# Nanobody design against a Bacillota thioredoxin

Target, thioredoxin from unclassified Bacillota (possibly one domain of it): MKNKVMILENESQFHQMMETQNTFIMYFTTPDCGVCKVLYPRLLELHKGFDYSLLKIDASTFTELSGQYLVFAVPTVLIIHDKKEVLRESRYIDFNKIDRLLNLLSD

Starting nanobody, numbered sequentially along its chain: QVQLVESGGGLVQPRGSLRLSCAASGFLFSIDFMSWYRQAPGKEREMVSTIFIKYGITNYSDSVKGRFTISRDNAKNTVYLHMNSLKPEDTAVYYCNAEYRGGSPWGQGTQVTVSS

Predicted starting complex, target first:
């Protein structure tokens, strides 16, 4: 599976991603989050440099999943590696840190 | 401000081993990455190894893979570079670098010399 941008539509898509991909990126948003809309293009541009999937998640729709990952604010970026959360950025997202970690994982 | 102090450099025989230490101190929040770089006379400074501190995820330059290991001791805020199978080509000043949200300071460096 090549890198993809996916908008989550059901929880089975998430479970399949956890089963099939060692590393992927989660972006938690809500429809009424203006900051999320401003930052999403920047995350997309950063993501183009890598082969990892990016999963966009509406936290207001997927409340159980958001709760499972303790996502209480949007925007939130998580990186999953080896089935574990290895990066969490909320509110003031550090895109340099995200880029540095994705490069480290690609080596 | 984060301060870094390297130690453990010295003169070593080929195929020998050495352990470098980088101790971090200061009144700052968590460090995200710590790295070892080296600079041989007349050459540019090059990356040797990096560790993502929170989860211990590491990488290495191709020239040191299989010979060097980076590790951490979070209780001591210290990162180590375990160098094995040393070659004359490993002779350099080794620098520690830390990266955090507010900066990317460097240590003063420690000399490693591998005699031929």
């Amino acid at each position: 599976m090549k890198n993809k941008v996916m908008i989550l539509e059901n929880e089975s898509q998430f479970h399949q991603m956890m089963e099939t991909q060692n590393t992927f990126i989660m972006y938690f948003t809500t429809p009424d989050c203006g900051v999320c809309k401003v930052l999403y293009p920047r995350l997309l541009e950063l993501h183009k440099g890598f082969d990892y999937s990016l999963l966009k998640i509406d936290a207001s729709t997927f409340t159980e999943l958001s709760g499972q990952y303790l996502v209480f604010a949007v925007p939130t970026v998580l990186i999953i590696h080896d089935k574990k959360e290895v990066l969490r950025e909320s509110r003031y997202i550090d895109f340099n840190k995200i880029d540095r970690l994705l490069n480290l994982l690609s080596d | 401000q984060v301060q870094l102090v390297e130690s453990g450099g010295g003169l070593v025989q080929p195929r020998g081993s050495l352990r470098l230490s980088c101790a971090a101190s200061g009144f700052l929040f968590s460090i995200d990455f710590m790295s070892w770089y080296r600079q041989a006379p007349g050459k540019e400074r090059e990356m040797v190894s990096t560790i993502f501190i929170k989860y211990g995820i590491t990488n290495y330059s191709d020239s040191v893979k299989g010979r060097f290991t980076i590790s951490r001791d979070n209780a001591k805020n210290t990162v180590y570079l375990h160098m094995n199978s040393l070659k004359p080509e490993d002779t350099a000043v080794y620098y520690c670098n830390a990266e955090y949200r507010g900066g990317s300071p460097w240590g003063q460096g420690t000399q490693v010399t591998v005699s031929s």

All structures here, and all verdicts on whether a mutation strengthens, weakens or maintains binding, come from computation rather than measurement.

## CDR3 and the Y92 loop

Round 1 makes R101E in CDR3, and predicted affinity decreases. The arginine forms a salt bridge with the target's E89, lies against its Y92 and hydrogen-bonds to that residue's backbone. The variant cannot be placed reliably, perhaps because glutamate would face an acidic patch with a like charge. The starting design remains the parent, the design each mutation is made in and compared with.

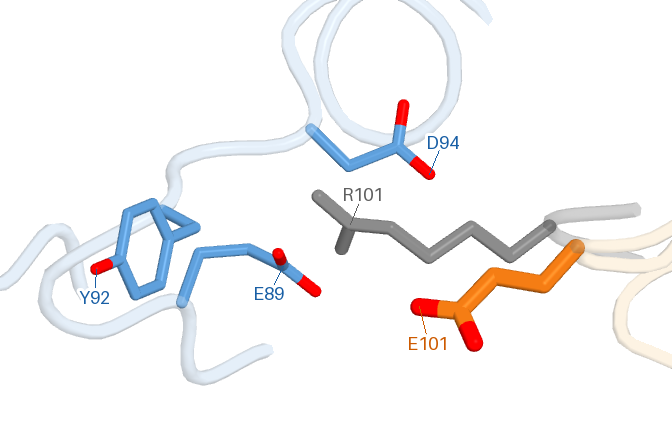
R101E beside target E89, Y92 and D94, with the old side chain gray, the new one orange and target residues blue. Here and below, any dashes link polar atoms that lie close in one sampled model; the description keeps to bonds found in a majority of the models.

## CDR2 and CDR3 along the strands and helix

Round 2 tries I57L in CDR2, which comes out ahead in the prediction and becomes the parent. Isoleucine touches the target's V86, L104 and L105, whereas leucine keeps only V86. The binder's Y55 also loses its hydrogen bond to the backbone of target E85. These losses do not explain the gain.

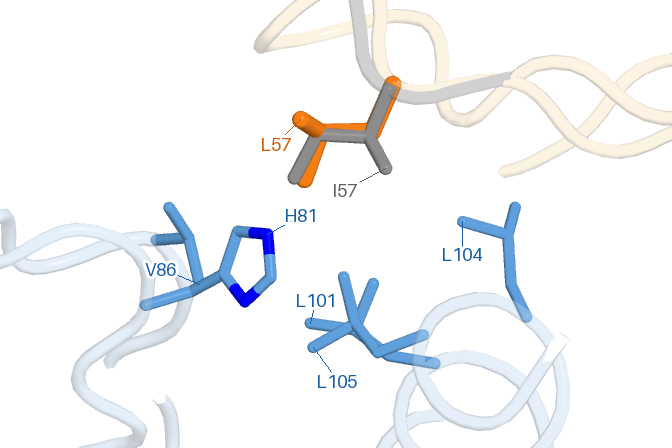
I57L with target H81, V86, L101, L104 and L105.

In round 3, L57Y decreases predicted affinity. Tyrosine adds the target's H81 and L105 to the V86 contact, and the binder's Y55 regains its hydrogen bond, but binder F52 leaves target K97. The larger ring may gain its reach at the expense of the loop's overall fit.

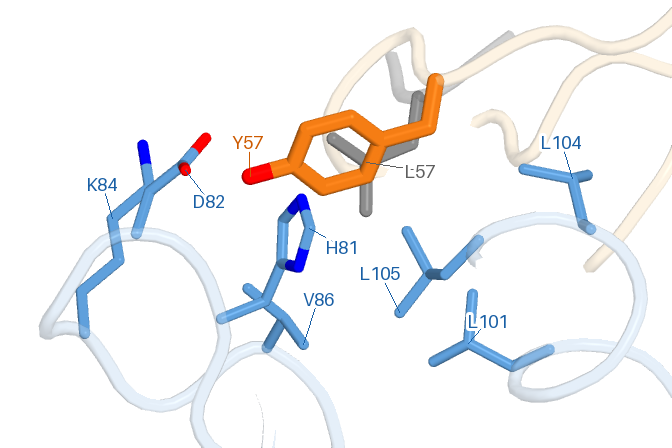
L57Y among target residues including H81, V86 and L105.

Round 4 brings F52E, also in CDR2, and it comes out behind in the prediction. Phenylalanine rests against K97 and L101 on the target helix. With glutamate the binder docks differently, and the new side chain only grazes target V38. A charged group probably cannot replace the ring's nonpolar packing.

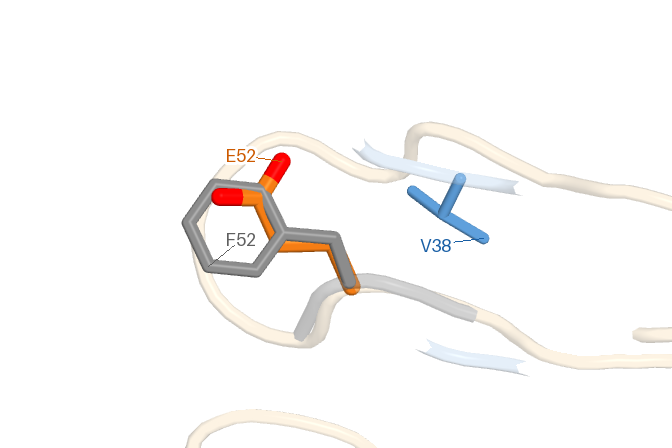
F52E near target V38, with the old binder superposed on the new pose.

With E99W in CDR3, round 5 sees predicted affinity decrease sharply. The glutamate lies against the target's R100 and forms a salt bridge with it. Tryptophan removes the charge and adds bulk, either of which could explain why no dependable binding mode emerges.

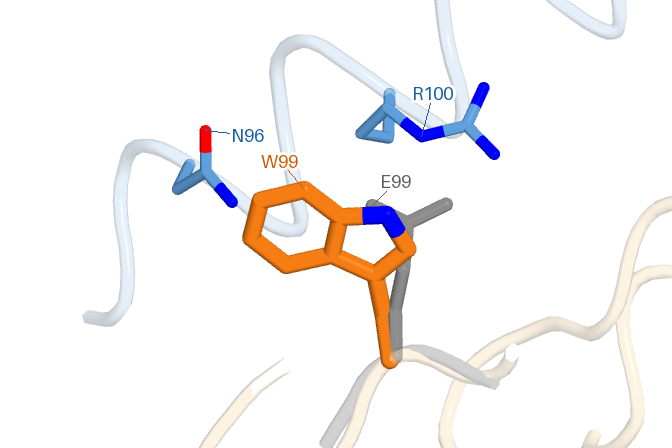
E99W placed on the parent's pose, with target N96 and R100.

Round 6 tests L57A, which comes out far behind in the prediction. Leucine covers the target's V86, and with alanine the binder's placement becomes uncertain. A methyl group is probably too short to fill this space.

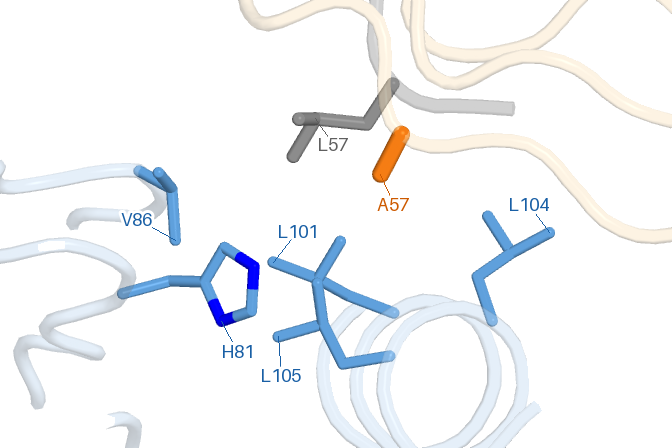
L57A with target H81, V86, L101, L104 and L105.

Round 7 introduces Y55I in CDR2, and predicted affinity decreases steeply. Tyrosine sits against the target's V86, while the variant yields no trustworthy complex. Isoleucine is hydrophobic too, but its branch next to the backbone may fit this loop poorly.

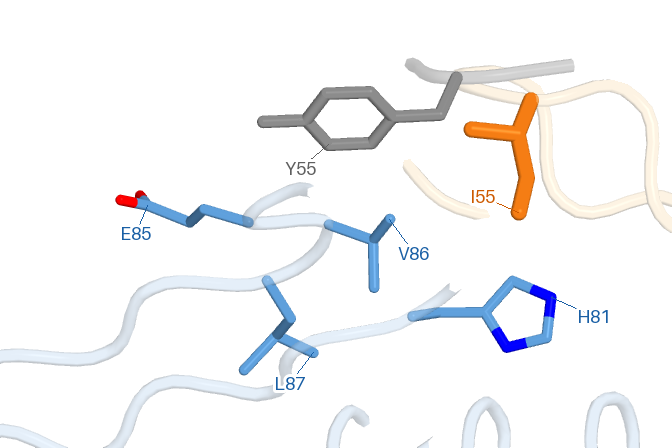
Y55I with target H81, E85, V86 and L87.

In round 8, T58A in CDR2 leaves predicted affinity essentially unchanged, and the parent is retained. Threonine and alanine both just brush the target's L104, suggesting that the hydroxyl contributes little.

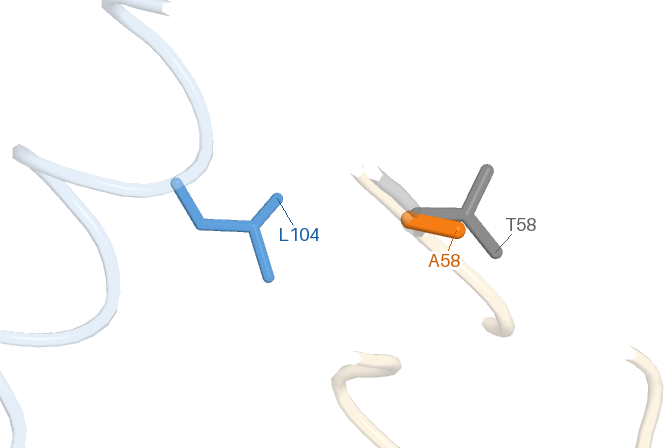
T58A beside target L104.

Round 9 tests Y55A, which comes out ahead in the prediction and is carried forward with I57L. Alanine still touches the target's V86. The binder's L57 now reaches target H81 as well, although binder F52 loses target K97. The ring is evidently dispensable, and a small side chain, unlike the branched isoleucine, may let the loop settle against the strands.

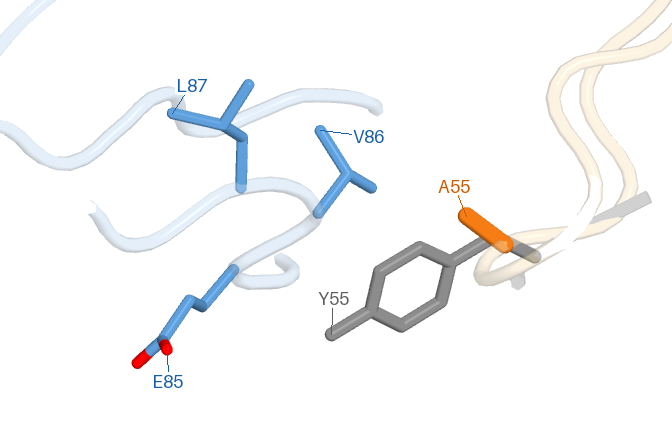
Y55A with target E85, V86 and L87.

## CDR1, CDR2 and the seating of the binder

Round 10 makes D32T in CDR1, with a large decrease in predicted affinity. Aspartate lies against the target's K97 and forms a salt bridge with it, despite the like charge of target D94 nearby. The threonine variant has no reliable placement, suggesting that the attraction outweighs the repulsion.

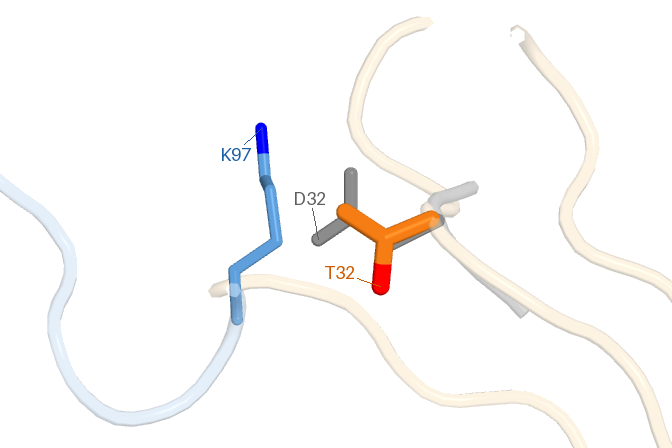
D32T placed on the parent's pose, with target K97.

T58I, in round 11, comes out far behind in the prediction. Threonine skims the target's L104, but isoleucine makes no consistent target contact and the binder shifts. Its F52 moves onto target V86, and its A55 touches target K84 and gains a backbone hydrogen bond there. Meanwhile binder D32 and F33 lose their packing against target K97 and R100, respectively. Since alanine is tolerated, the added bulk may be what displaces the binder.

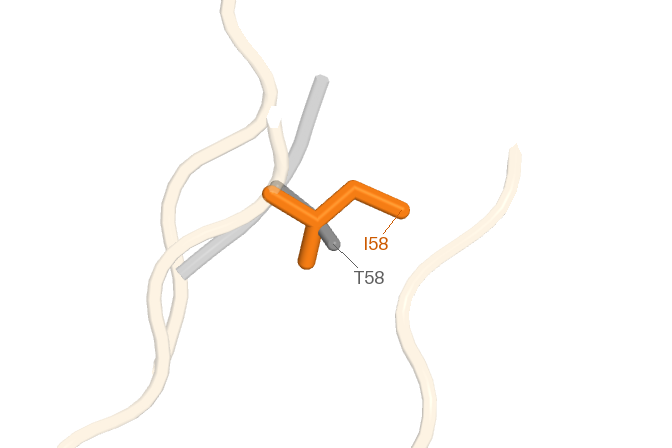
T58I with the old binder superposed on the new pose and no target residue close enough to draw.

Round 12 tries L57N, and predicted affinity decreases. Leucine lies against the target's H81 and V86, whereas asparagine hydrogen-bonds to the H81 backbone and touches target K84. The binder slides much as in round 11: its F52 reaches target V86, its A55 trades V86 for K84, and its F33 leaves target R100. The new polar contacts apparently do not replace leucine's hydrophobic fit.

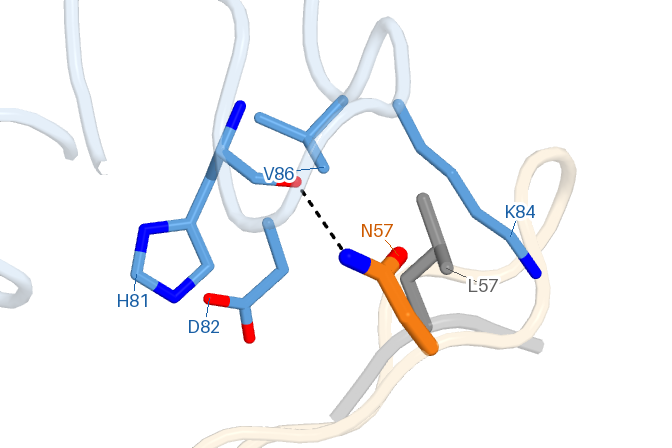
L57N near target H81, D82, K84 and V86, with the old binder superposed on the new pose.

For F33N in CDR1, round 13 shows a steep decrease in predicted affinity. Phenylalanine spans R100, L101 and L104 on the target helix, while asparagine instead hydrogen-bonds to target K97. In the shifted complex, binder M47 meets target R100 and binder F52 meets target L104, but binder D32 loses its salt bridge and approaches the like charge of target E85. The ring probably anchors the binder on the helix.

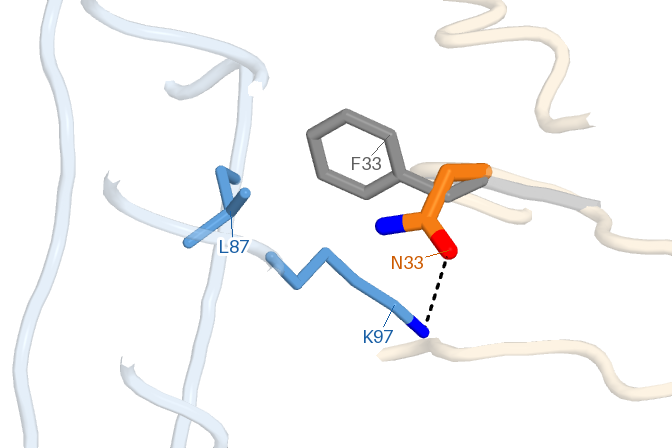
F33N near target L87 and K97, with the old binder superposed on the new pose.

## The helix face and its neighboring loop

Round 14 tests R101K in CDR3, which comes out behind in the prediction. In this parent, arginine only lightly touches the target's Y92 and D94, and lysine holds no lasting contact. Positive charge alone seems insufficient. Arginine's reach may matter, though such faint contacts say little.

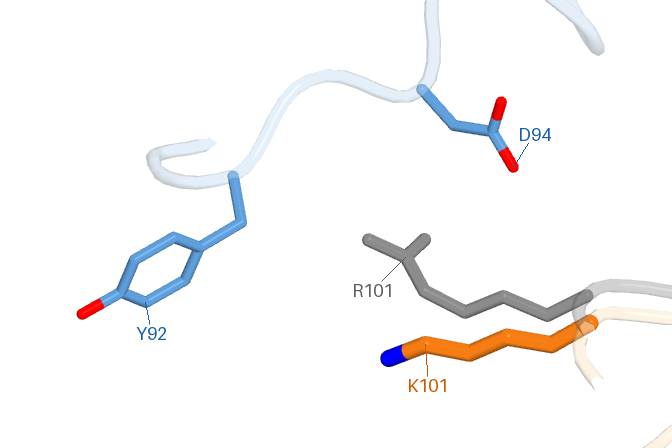
R101K with target Y92 and D94.

In round 15, F33Q decreases predicted affinity greatly. The ring's contacts with target R100, L101 and L104 give way to a different docking, where glutamine touches target L87 and hydrogen-bonds to E89 and the R88 backbone. As with asparagine, an amide seems unable to hold the helix's nonpolar patch.

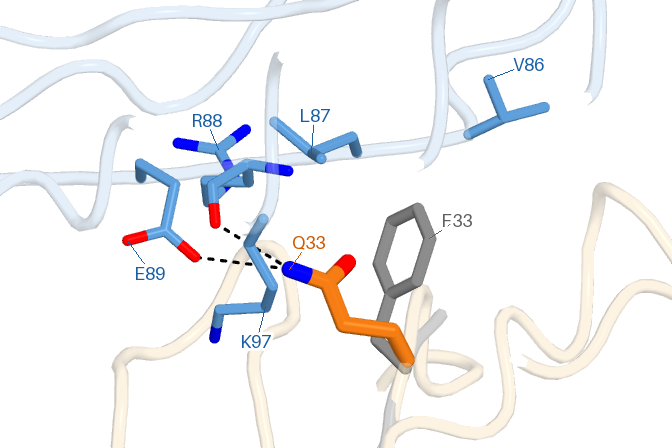
F33Q near target residues including L87, R88 and E89, with the old binder superposed on the new pose.

Round 16 makes E99D, and it comes out far behind in the prediction. Aspartate keeps both the packing and the salt bridge with target R100, and binder F33 even gains a contact with target K97. The shorter side chain might strain the pairing, but the contacts do not account for the drop.

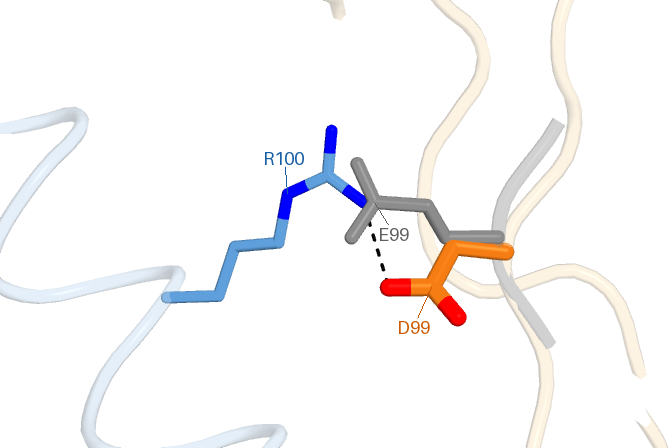
E99D beside target R100.

Round 17 introduces T50I in CDR2, and predicted affinity decreases markedly. Threonine sits against the target's L104, whereas the variant cannot be docked with any certainty. Isoleucine might seem a natural partner for leucine, but it takes more room and lacks the hydroxyl.

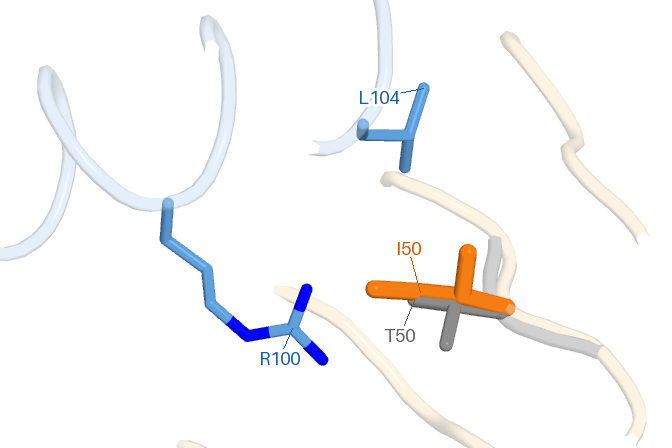
T50I placed on the parent's pose, with target R100 and L104.

With T50S in round 18, predicted affinity increases, and the mutation is kept. Serine gives up the contact with target L104 and hydrogen-bonds to target R100, while binder F52 regains target K97. Set beside isoleucine, this suggests a preference for a small, polar side chain that can meet the arginine.

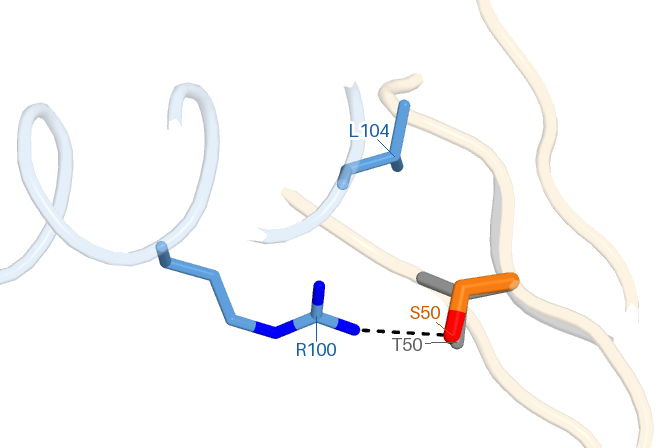
T50S with target R100 and L104.

## What the target asks of a binder

The best design combines I57L, Y55A and T50S. It comes out far ahead of the start in the prediction, with a confidently modelled interface.

Final sequence: QVQLVESGGGLVQPRGSLRLSCAASGFLFSIDFMSWYRQAPGKEREMVSSIFIKAGLTNYSDSVKGRFTISRDNAKNTVYLHMNSLKPEDTAVYYCNAEYRGGSPWGQGTQVTVSS

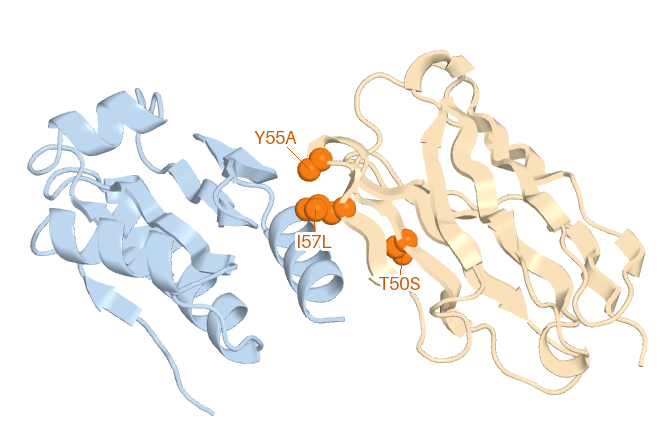
The final complex, with the target pale blue, the binder pale orange and side chains that differ from the start as orange spheres.

On the target helix, the predictions favor nonpolar packing bordered by charge pairs. The binder's aromatic F33 and F52 together cover target K97, R100, L101 and L104. Binder D32 pairs with target K97, while target R100 takes a salt bridge from binder E99 and hydrogen bonds from binder S35 and S50. Binder N59 against target L104 and framework K65 paired with target D107 complete this face, though S35, N59 and K65 are never varied.

At the target's strand residues H81 and V86, the predictions favor a modest hydrophobic fit, with leucine at binder position 57 and alanine at 55. They also prefer serine at 50, threonine or alanine at 58, and arginine at 101.

The models argue against amides at binder position 33, glutamate at 52, loss of the acid at 32, and isoleucine at 50, 55 or 58. They also disfavor tyrosine, alanine or asparagine at 57, tryptophan at 99, and charge reversal at 101. Keeping a charge does not guarantee keeping predicted affinity, as E99D and R101K show, and new hydrogen bonds are a poor trade when the binder loses its packing on the helix.